Designing a minibinder against the C1q domain of erythroferrone

The target is the C1q domain of human erythroferrone, a hormone involved in iron regulation. The site is a largely hydrophobic surface of beta strands, bordered by loops and the two ends of the domain. Every structure and binding effect described here comes from computation, and none has been measured.

Target sequence: APRVEAAFLCRLRRDALVERRALHELGVYYLPDAEGAFRRGPGLNLTSGQYRAPVAGFYALAATLHVALGEPPRRGPPRPRDHLRLLICIQSRCQRNASLEAIMGLESSSELFTISVNGVLYLQMGQWTSVFLDNASGCSLTVRSGSHFSAVLLGV

Starting binder, 76 residues: MSKKKRDSLFKDLAADEKQAKELVKLIEKAMEEAGVTGRVIIIGKHPKMKKLSEKDKDYLMEAFKIFFRMLLAADQ

The two are predicted to dock like this:
């Protein structure tokens, strides 16, 4: 079996409101007690939601958010360009060359849905990552508790 | 810089690039086999990478499969 030197899976402790047209850094996580709970090594700050790489290397990272749309401030059809960007950003830099990104259009979405991002980042020792949701829409959003963030150091 | 030293440096850089491409292919294969869509990004300069042994490739493949299958299961 693979020997894992650094890994975690954590879940959002409380619902987080993300206002319309806002970029929000998620924080305040907990480590679940369930059989699937996993943490190896240091670096995860549950309060800030930031994971600081304990060694340089390639990290597989993922985040999955359970999202509820709020009421729009006006009546009318959803705007065609309304969307969400779920990002895992290196040191709060969310531009394309420093982040993992998943985009979801909201024109046809349900009021409750899930969005996920997965990828691999090379991190230097001491660089940190955290999860952002960019609400590029006219609706407020709630990221529900139990949404999760995880990573594992690939032993290469 | 002597010619011999310069040629050795270019050979090392080519080996690093080859290893990075192999890692990306392994990651992509593991993601596909786990049924997960996503991006593989090496951001900025990457370090010199060691030559991957067959044991390293087997470990990497199993680690990715376990990780991605665990993520899919976490949403059950």
């Amino acid at each position: 079996a693979p020997r894992v030197e650094a890994a975690f899976l954590c879940r959002l402790r409380r619902d987080a409101l993300v206002e319309r047209r806002a970029l929000h850094e998620l924080g305040v996580y907990y480590l679940p007690d369930a059989e699937g709970a996993f943490r190896r090594g240091p670096g995860l700050n549950l309060t800030s939601g930031q994971y600081r790489a304990p060694v340089a290397g390639f990290y597989a990272l993922a985040a999955t958010l359970h999202v509820a749309l709020g009421e729009p401030p006006r009546r009318g059809p959803p705007r065609p360009r309304d969307h969400l960007r779920l990002l895992i950003c290196i040191q709060s830099r969310c531009q394309r060359n420093a982040s993992l990104e998943a985009i979801m259009g909201l024109e046809s979405s349900s009021e409750l849905f899930t969005i996920s991002v997965n990828g691999v980042l090379y991190l230097q020792m001491g660089q940190w990552t955290s999860v952002f949701l960019d609400n590029a829409s006219g609706c407020s959003l709630t990221v529900r508790s139990g949404s999760h963030f995880s990573a594992v150091l690939l032993g290469v | 810089m002597s010619k011999k030293k310069r040629d050795s440096l270019f050979k090392d850089l080519a080996a690093d690039e080859k290893q990075a491409k192999e890692l990306v292919k392994l990651i992509e294969k593991a993601m596909e086999e786990a049924g997960v869509t996503g991006r593989v990004i090496i951001i900025g300069k990457h370090p010199k990478m060691k030559k991957l042994s067959e044991k390293d490739k087997d470990y990497l493949m199993e680690a990715f499969k376990i990780f991605f299958r665990m993520l899919l299961a976490a949403d059950q």

At the start, the binder's second strand makes backbone hydrogen bonds to target N118 and V120. Its second helix lays F64, F67 and L71 across the surface around target A60, A62 and L154. Each candidate is made from the best design so far, the incumbent, and compared with it. Mutations always refer to the binder.

1. With T37N/Y59R, predicted binding stays put. Position 37, in the second strand, loses its backbone hydrogen bond to target N118. On the second helix, Y59 rests against target P2, R3 and G155, whereas arginine keeps just the R3 contact and brings two positive charges together. Shifts elsewhere, including a salt bridge from binder D12 to target R96, may compensate. The starting design remains the incumbent.

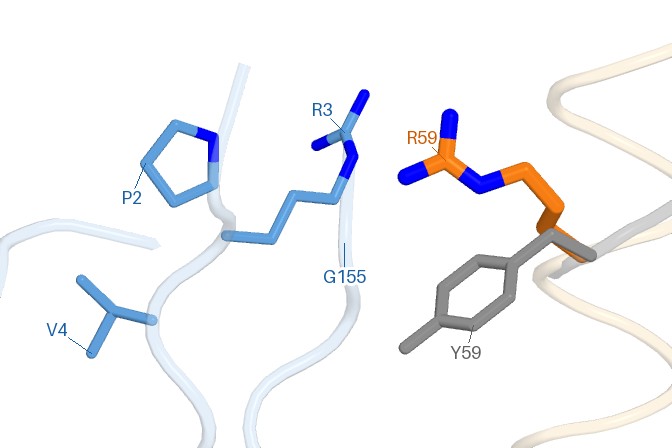
Y59R is shown with the old side chain in gray, the new one in orange, and target P2, R3, V4 and G155 in blue. Dashes in these pictures mark polar contacts in a single prediction; the text follows the consensus of the predictions, so the two can differ.

2. Y59W is evaluated for its effect on binding, and the predicted call is unfavorable. Tyrosine sits against both ends of the target domain and hydrogen bonds to the backbone of target R3. The tryptophan variant cannot be placed reliably, so a poor fit of the larger ring is only a guess.

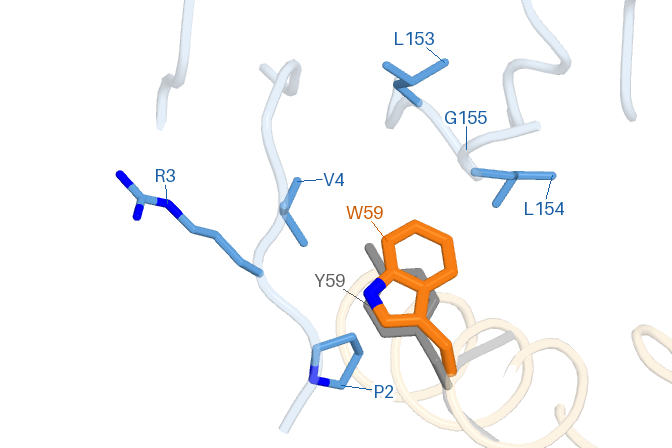
Y59W is shown near target P2, R3, L154 and G155.

3. The I41Y variant, set against the incumbent, is predicted to be an equivalent binder. Both residues at this second-strand position touch target L100 and pair with the backbone of target V120. Tyrosine adds a hydrogen bond to the backbone of target E101, without evident net benefit, and is not kept.

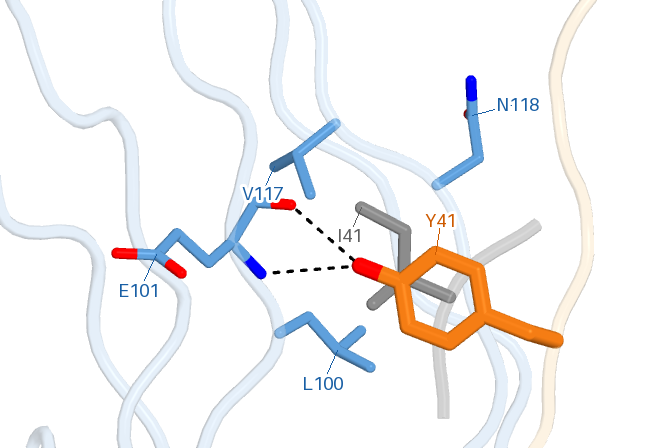
I41Y is shown near target L100, E101 and N118, with the old binder overlaid on the new pose.

4. What happens to modelled binding with F67M is that it holds level. The helix's phenylalanine covers target A60 to A62 and S150 to V152, while methionine touches target L154 instead. The binder shifts, bringing its V24 and I27 against target F58, which may make up for the missing ring. F67 stays.

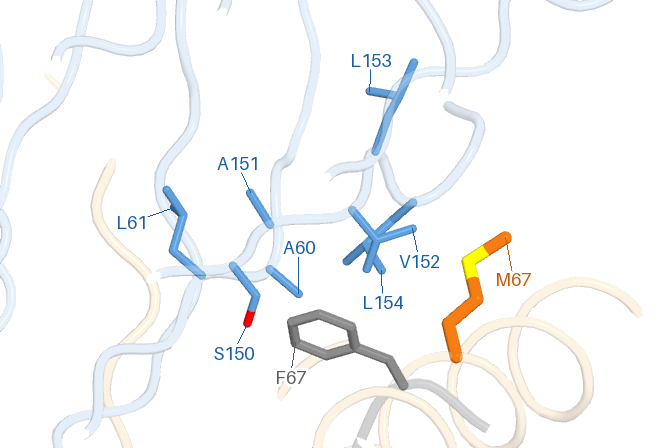
F67M is shown with target A60, L61 and S150 to L154.

5. T37N is evaluated alone, and the computed call is neutral. The backbone hydrogen bond to target N118 gives way to a glancing contact. Together with the first candidate, this suggests that the bond contributes little. The incumbent is unchanged.

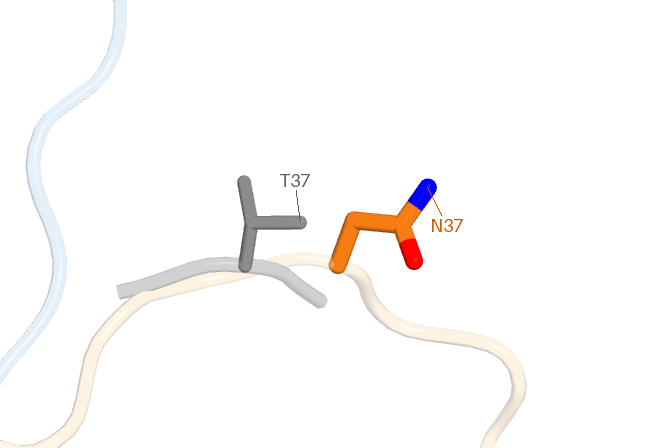
T37N is shown with no target residue near enough to draw.

6. The I41M variant is predicted to bind about as well as the incumbent. Methionine preserves the contact with target L100 and the backbone pairing with target V120. Binder I43 gains backbone bonds to target V120 and Y122, but some hydrophobic contacts disappear elsewhere, and the changes may cancel. It is not carried forward.

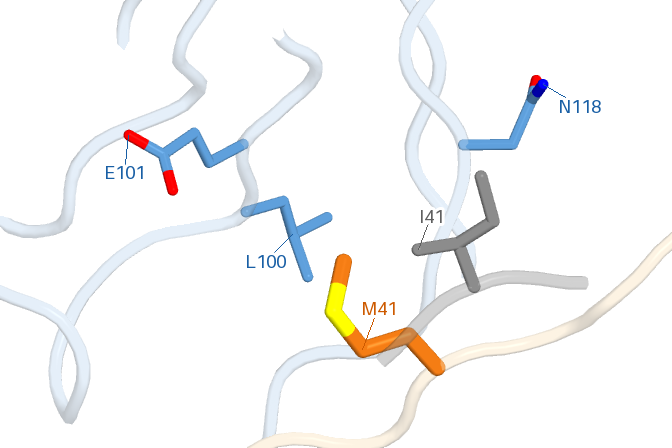
I41M is shown beside target L100, E101 and N118, with the old binder superimposed on the new pose.

7. With I41L, predicted binding goes down. No dependable bound arrangement emerges to compare with isoleucine's contacts at target L100 and V120. Beta-branched residues such as isoleucine generally suit strands, but tyrosine and methionine lack that branch and are tolerated here, so the loss remains unexplained.

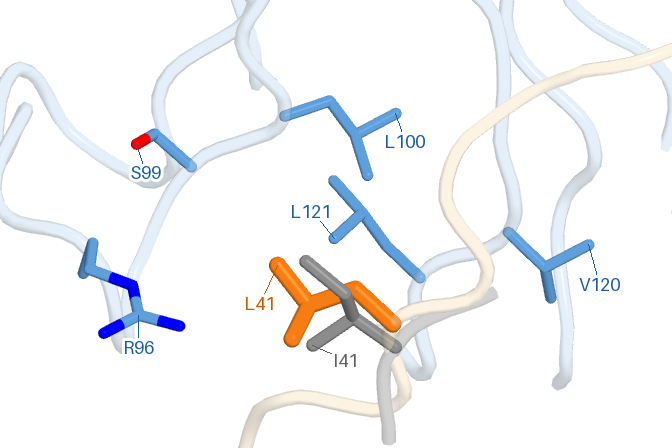
I41L is shown among target R96, S99, L100, V120 and L121.

8. R39K/M49L is evaluated for its effect on binding, and the prediction is unfavorable. Lysine keeps the second strand's backbone pairing with target N118, and leucine keeps the loop's contact with target F58. Farther away, binder F67 loses target L61 and binder L71 loses target A62. A less snug helix may be the cost, though neither mutation can be blamed individually.

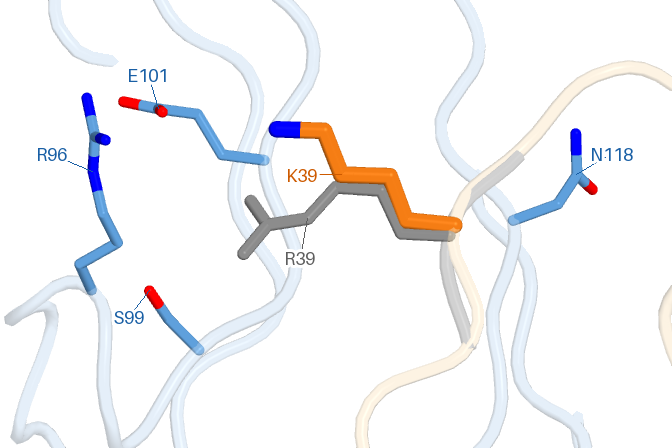
R39K is shown near target R96, S99, E101 and N118.

9. The I42L variant, set against the incumbent, is probably a weaker binder in the prediction. Either isomer reaches target F58 from the second strand, so the local contact offers no explanation. The helix does give up contacts with target P2, L154 and G155, which may reflect a small change in seating. I42 is retained.

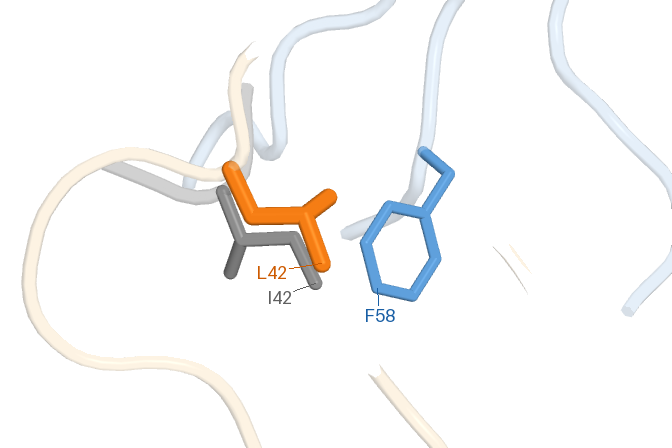
I42L is shown beside target F58.

10. What happens to predicted binding with A63K/L71Q is that it goes up. Both positions lie on the second helix. Alanine has no lasting contact, whereas lysine reaches target V152, plausibly using the hydrocarbon part of its long side chain. Glutamine touches target A62, as leucine does. This comparison cannot divide the credit, and the double mutant becomes the incumbent.

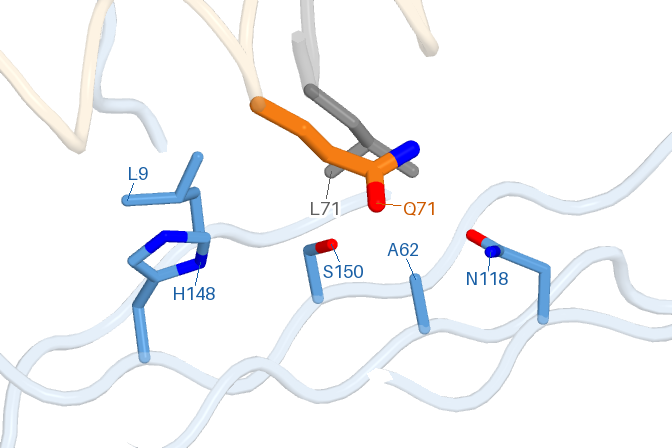
L71Q is shown with target L9, A62, N118, H148 and S150.

11. The reversion K63A is evaluated, and the computed call on binding is unfavorable. Position 63 trades target V152 for L154, and binder Y59 and L60 lose their packing against target R3 and V156, respectively. Because binder Q71 stays in place, this isolates the lysine as useful in this background, perhaps for its reach. K63 stays.

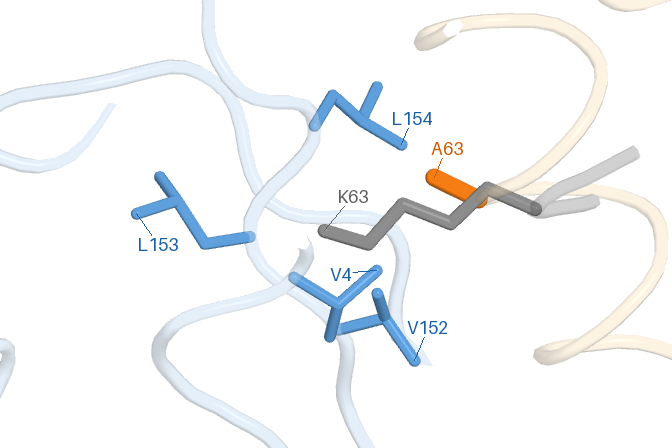
K63A is shown near target V4, V152, L153 and L154.

12. The S8I variant, set against the incumbent, is predicted to be a far stronger binder. Serine, in the first strand, has no stable contact, while isoleucine lies against target N118. The pose changes too: binder F10 meets target G119 and V120, and binder L13 also reaches V120, while binder I27, I41 and I42 lose packing contacts. A hydrophobic, strand-favoring residue may help the first strand take over the surface previously held by the second. This candidate becomes the incumbent.

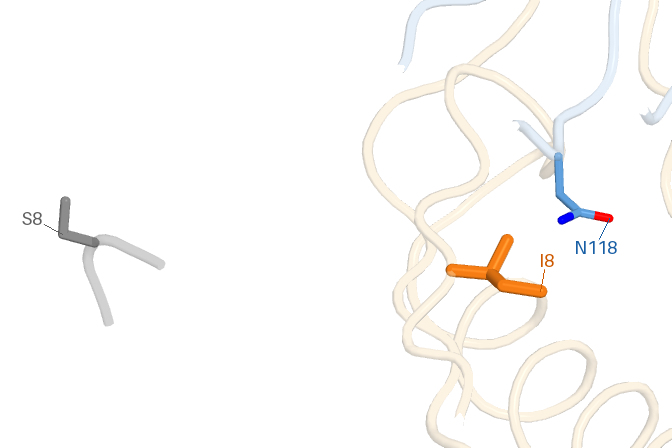
S8I is shown beside target N118, with the old binder overlaid on the new pose.

13. With K11L, expected binding stays where it is. Lysine in the first strand only grazes target R96, whereas leucine settles against target G119 and V120. Binder F10 loses those same partners, however, and binder I8 leaves target N118. The mutation seems to redistribute contact among neighbors, and it is not kept.

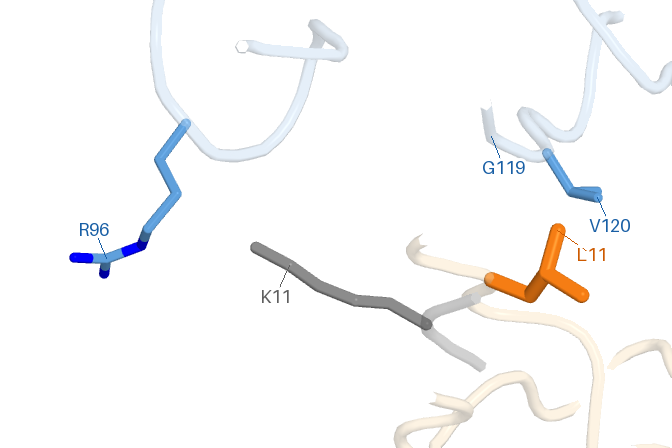
K11L is shown with target R96, G119 and V120.

14. D12L is evaluated for its effect on binding, and the modelled call is unfavorable. Aspartate in the first strand scarcely reaches target F58, and leucine makes a firmer contact with target V120. Meanwhile binder L13 loses V120 and binder H46 loses target Y122. The bulky hydrophobic side chain may gain its place at the expense of others.

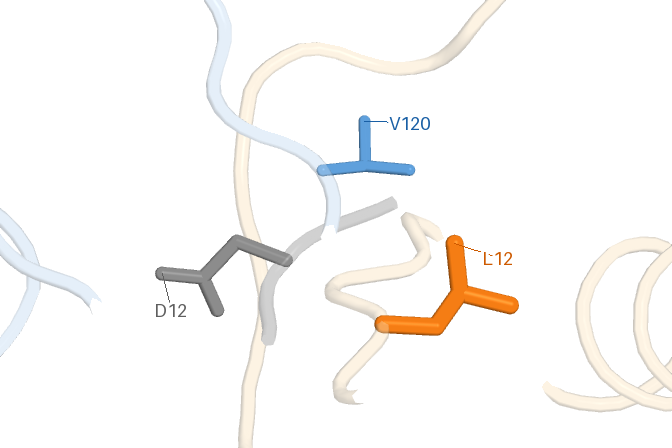
D12L is shown beside target V120, with the old binder superimposed on the new pose.

15. The Y59R variant is predicted, with some doubt, to be a weaker binder than the incumbent. Tyrosine now rests on target R3 and L154. Arginine hydrogen bonds to the backbone of target G155 but puts positive charge beside R3. The salt bridges from binder D56 to target R3 and binder K63 to target E5 both disappear, suggesting that it disturbs the local charge pairing.

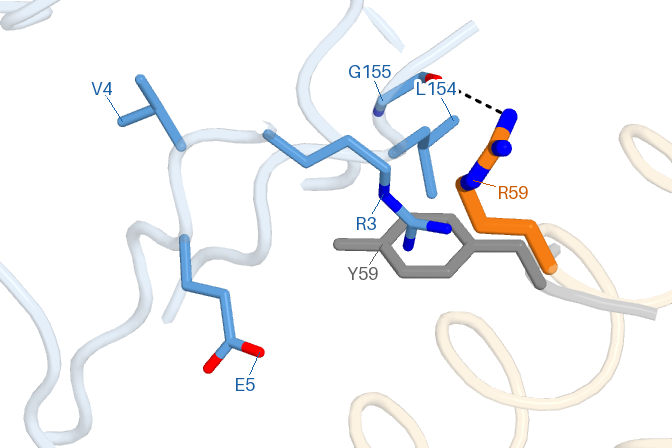
Y59R is shown among target R3, V4, E5, L154 and G155.

16. What happens to computed binding with Y59R/K63L is that it falls. Arginine replaces tyrosine's packing with a hydrogen bond to the backbone of target R3. Leucine keeps lysine's contacts with target V152 and L154 but cannot form its salt bridge to target E5, and binder D56 again loses its bridge to R3. Lost charge pairing is a plausible cause, although K63L is not tested alone.

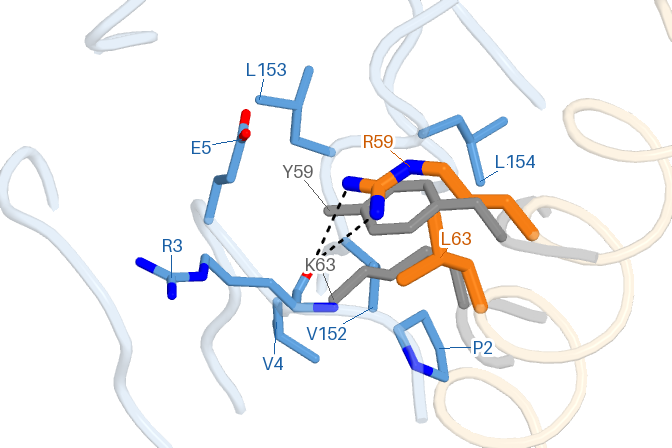
Y59R/K63L is shown near target R3, E5, V152 and L154.

17. The double reversion K63A/Q71L is evaluated, and the predicted call is neutral. Alanine still touches target L154 but gives up target E5 and V152. Leucine loses glutamine's hydrogen bond to target N118 and only brushes target A62. New contacts with target F58 and V156 may compensate, or the pair may matter less once S8I is present. The incumbent keeps K63 and Q71.

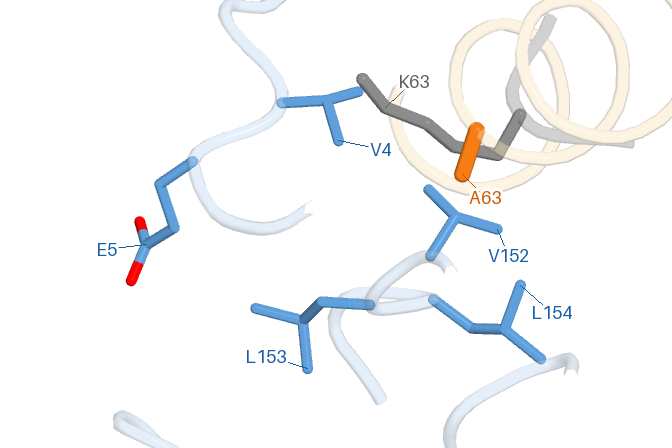
K63A is shown with target V4, E5 and V152 to L154.

18. The D12A variant, set against the incumbent, is a stronger binder by prediction. Alanine itself merely exchanges a faint contact with target F58 for one with target V120. Its neighbors gain more: binder F10 reaches target A60 and N118, and binder K11 hydrogen bonds to the backbone of target E101. Leucine also removes the charge yet fares worse, so small size probably helps the strand settle. D12A joins the incumbent.

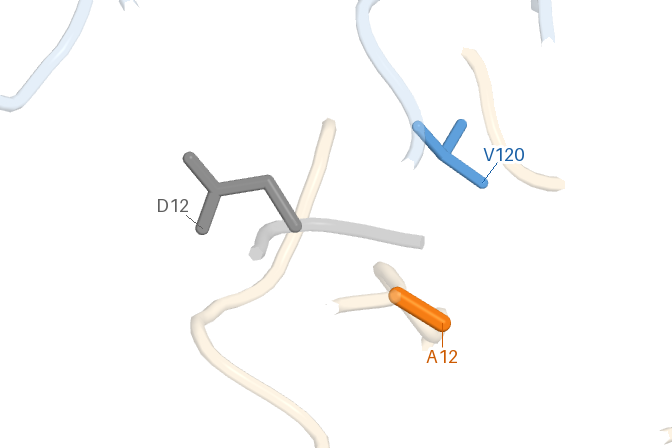
D12A is shown beside target V120, with the old binder overlaid on the new pose.

19. With A74W, predicted binding stays put. Near the end of the second helix, alanine touches target L9 and H148 and makes a backbone hydrogen bond to target R11. Tryptophan keeps target L9 and extends to target P32 and A34, but gives up the other two partners. The exchange appears even, and A74 remains.

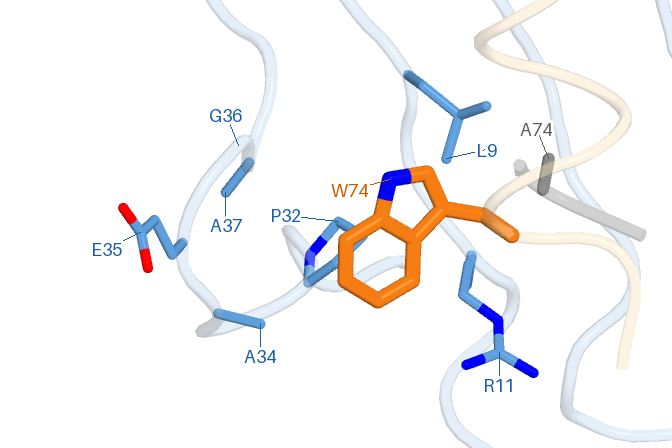
A74W is shown near target L9, R11, P32 and A34 to A37.

The best design overall is candidate 18, which carries S8I/D12A/A63K/L71Q. It is predicted to bind far better than the starting design, and its interface is modelled with confidence.

Final sequence: MSKKKRDILFKALAADEKQAKELVKLIEKAMEEAGVTGRVIIIGKHPKMKKLSEKDKDYLMEKFKIFFRMQLAADQ

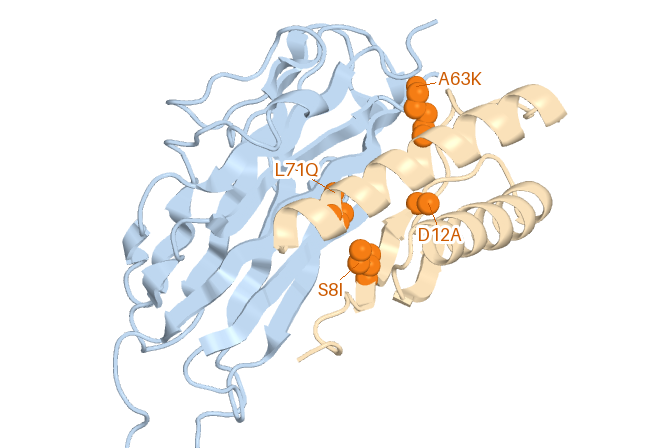
The final complex is shown with the target in pale blue, the binder in pale orange and the side chains that differ from the start as orange spheres.

The predictions favor a binder that lays a strand along target N118 to V120 and a helix across the adjoining hydrophobic surface. On the binder's strand, they favor isoleucine at position 8 and a small, uncharged residue at 12. Between these, the aromatic F10 covers target A60 and N118 to V120, while position 11 pairs with the target through its backbone and tolerates lysine or leucine. Binder loop residues L13, H46, K48 and M49 gather around target F58.

Along the binder's helix, the hydrophobic L60, F64, F67 and M70 cover a patch that includes target A60, A62, V152, L154 and V156. At the far end, binder A74 and D75 hydrogen bond to target R11 and H148. The predictions favor keeping tyrosine at 59, and lysine at 63 with glutamine at 71, although that pair's advantage is evident only before S8I.

They disfavor leucine at 12, tryptophan at 59 in the starting pose, and probably arginine at 59 in the later pose, more clearly when leucine also replaces K63. While the second strand holds the interface, they also argue against I41L, R39K/M49L and probably I42L. An added contact often brings no predicted gain on this surface, so each side chain is best judged together with what its neighbors gain or lose.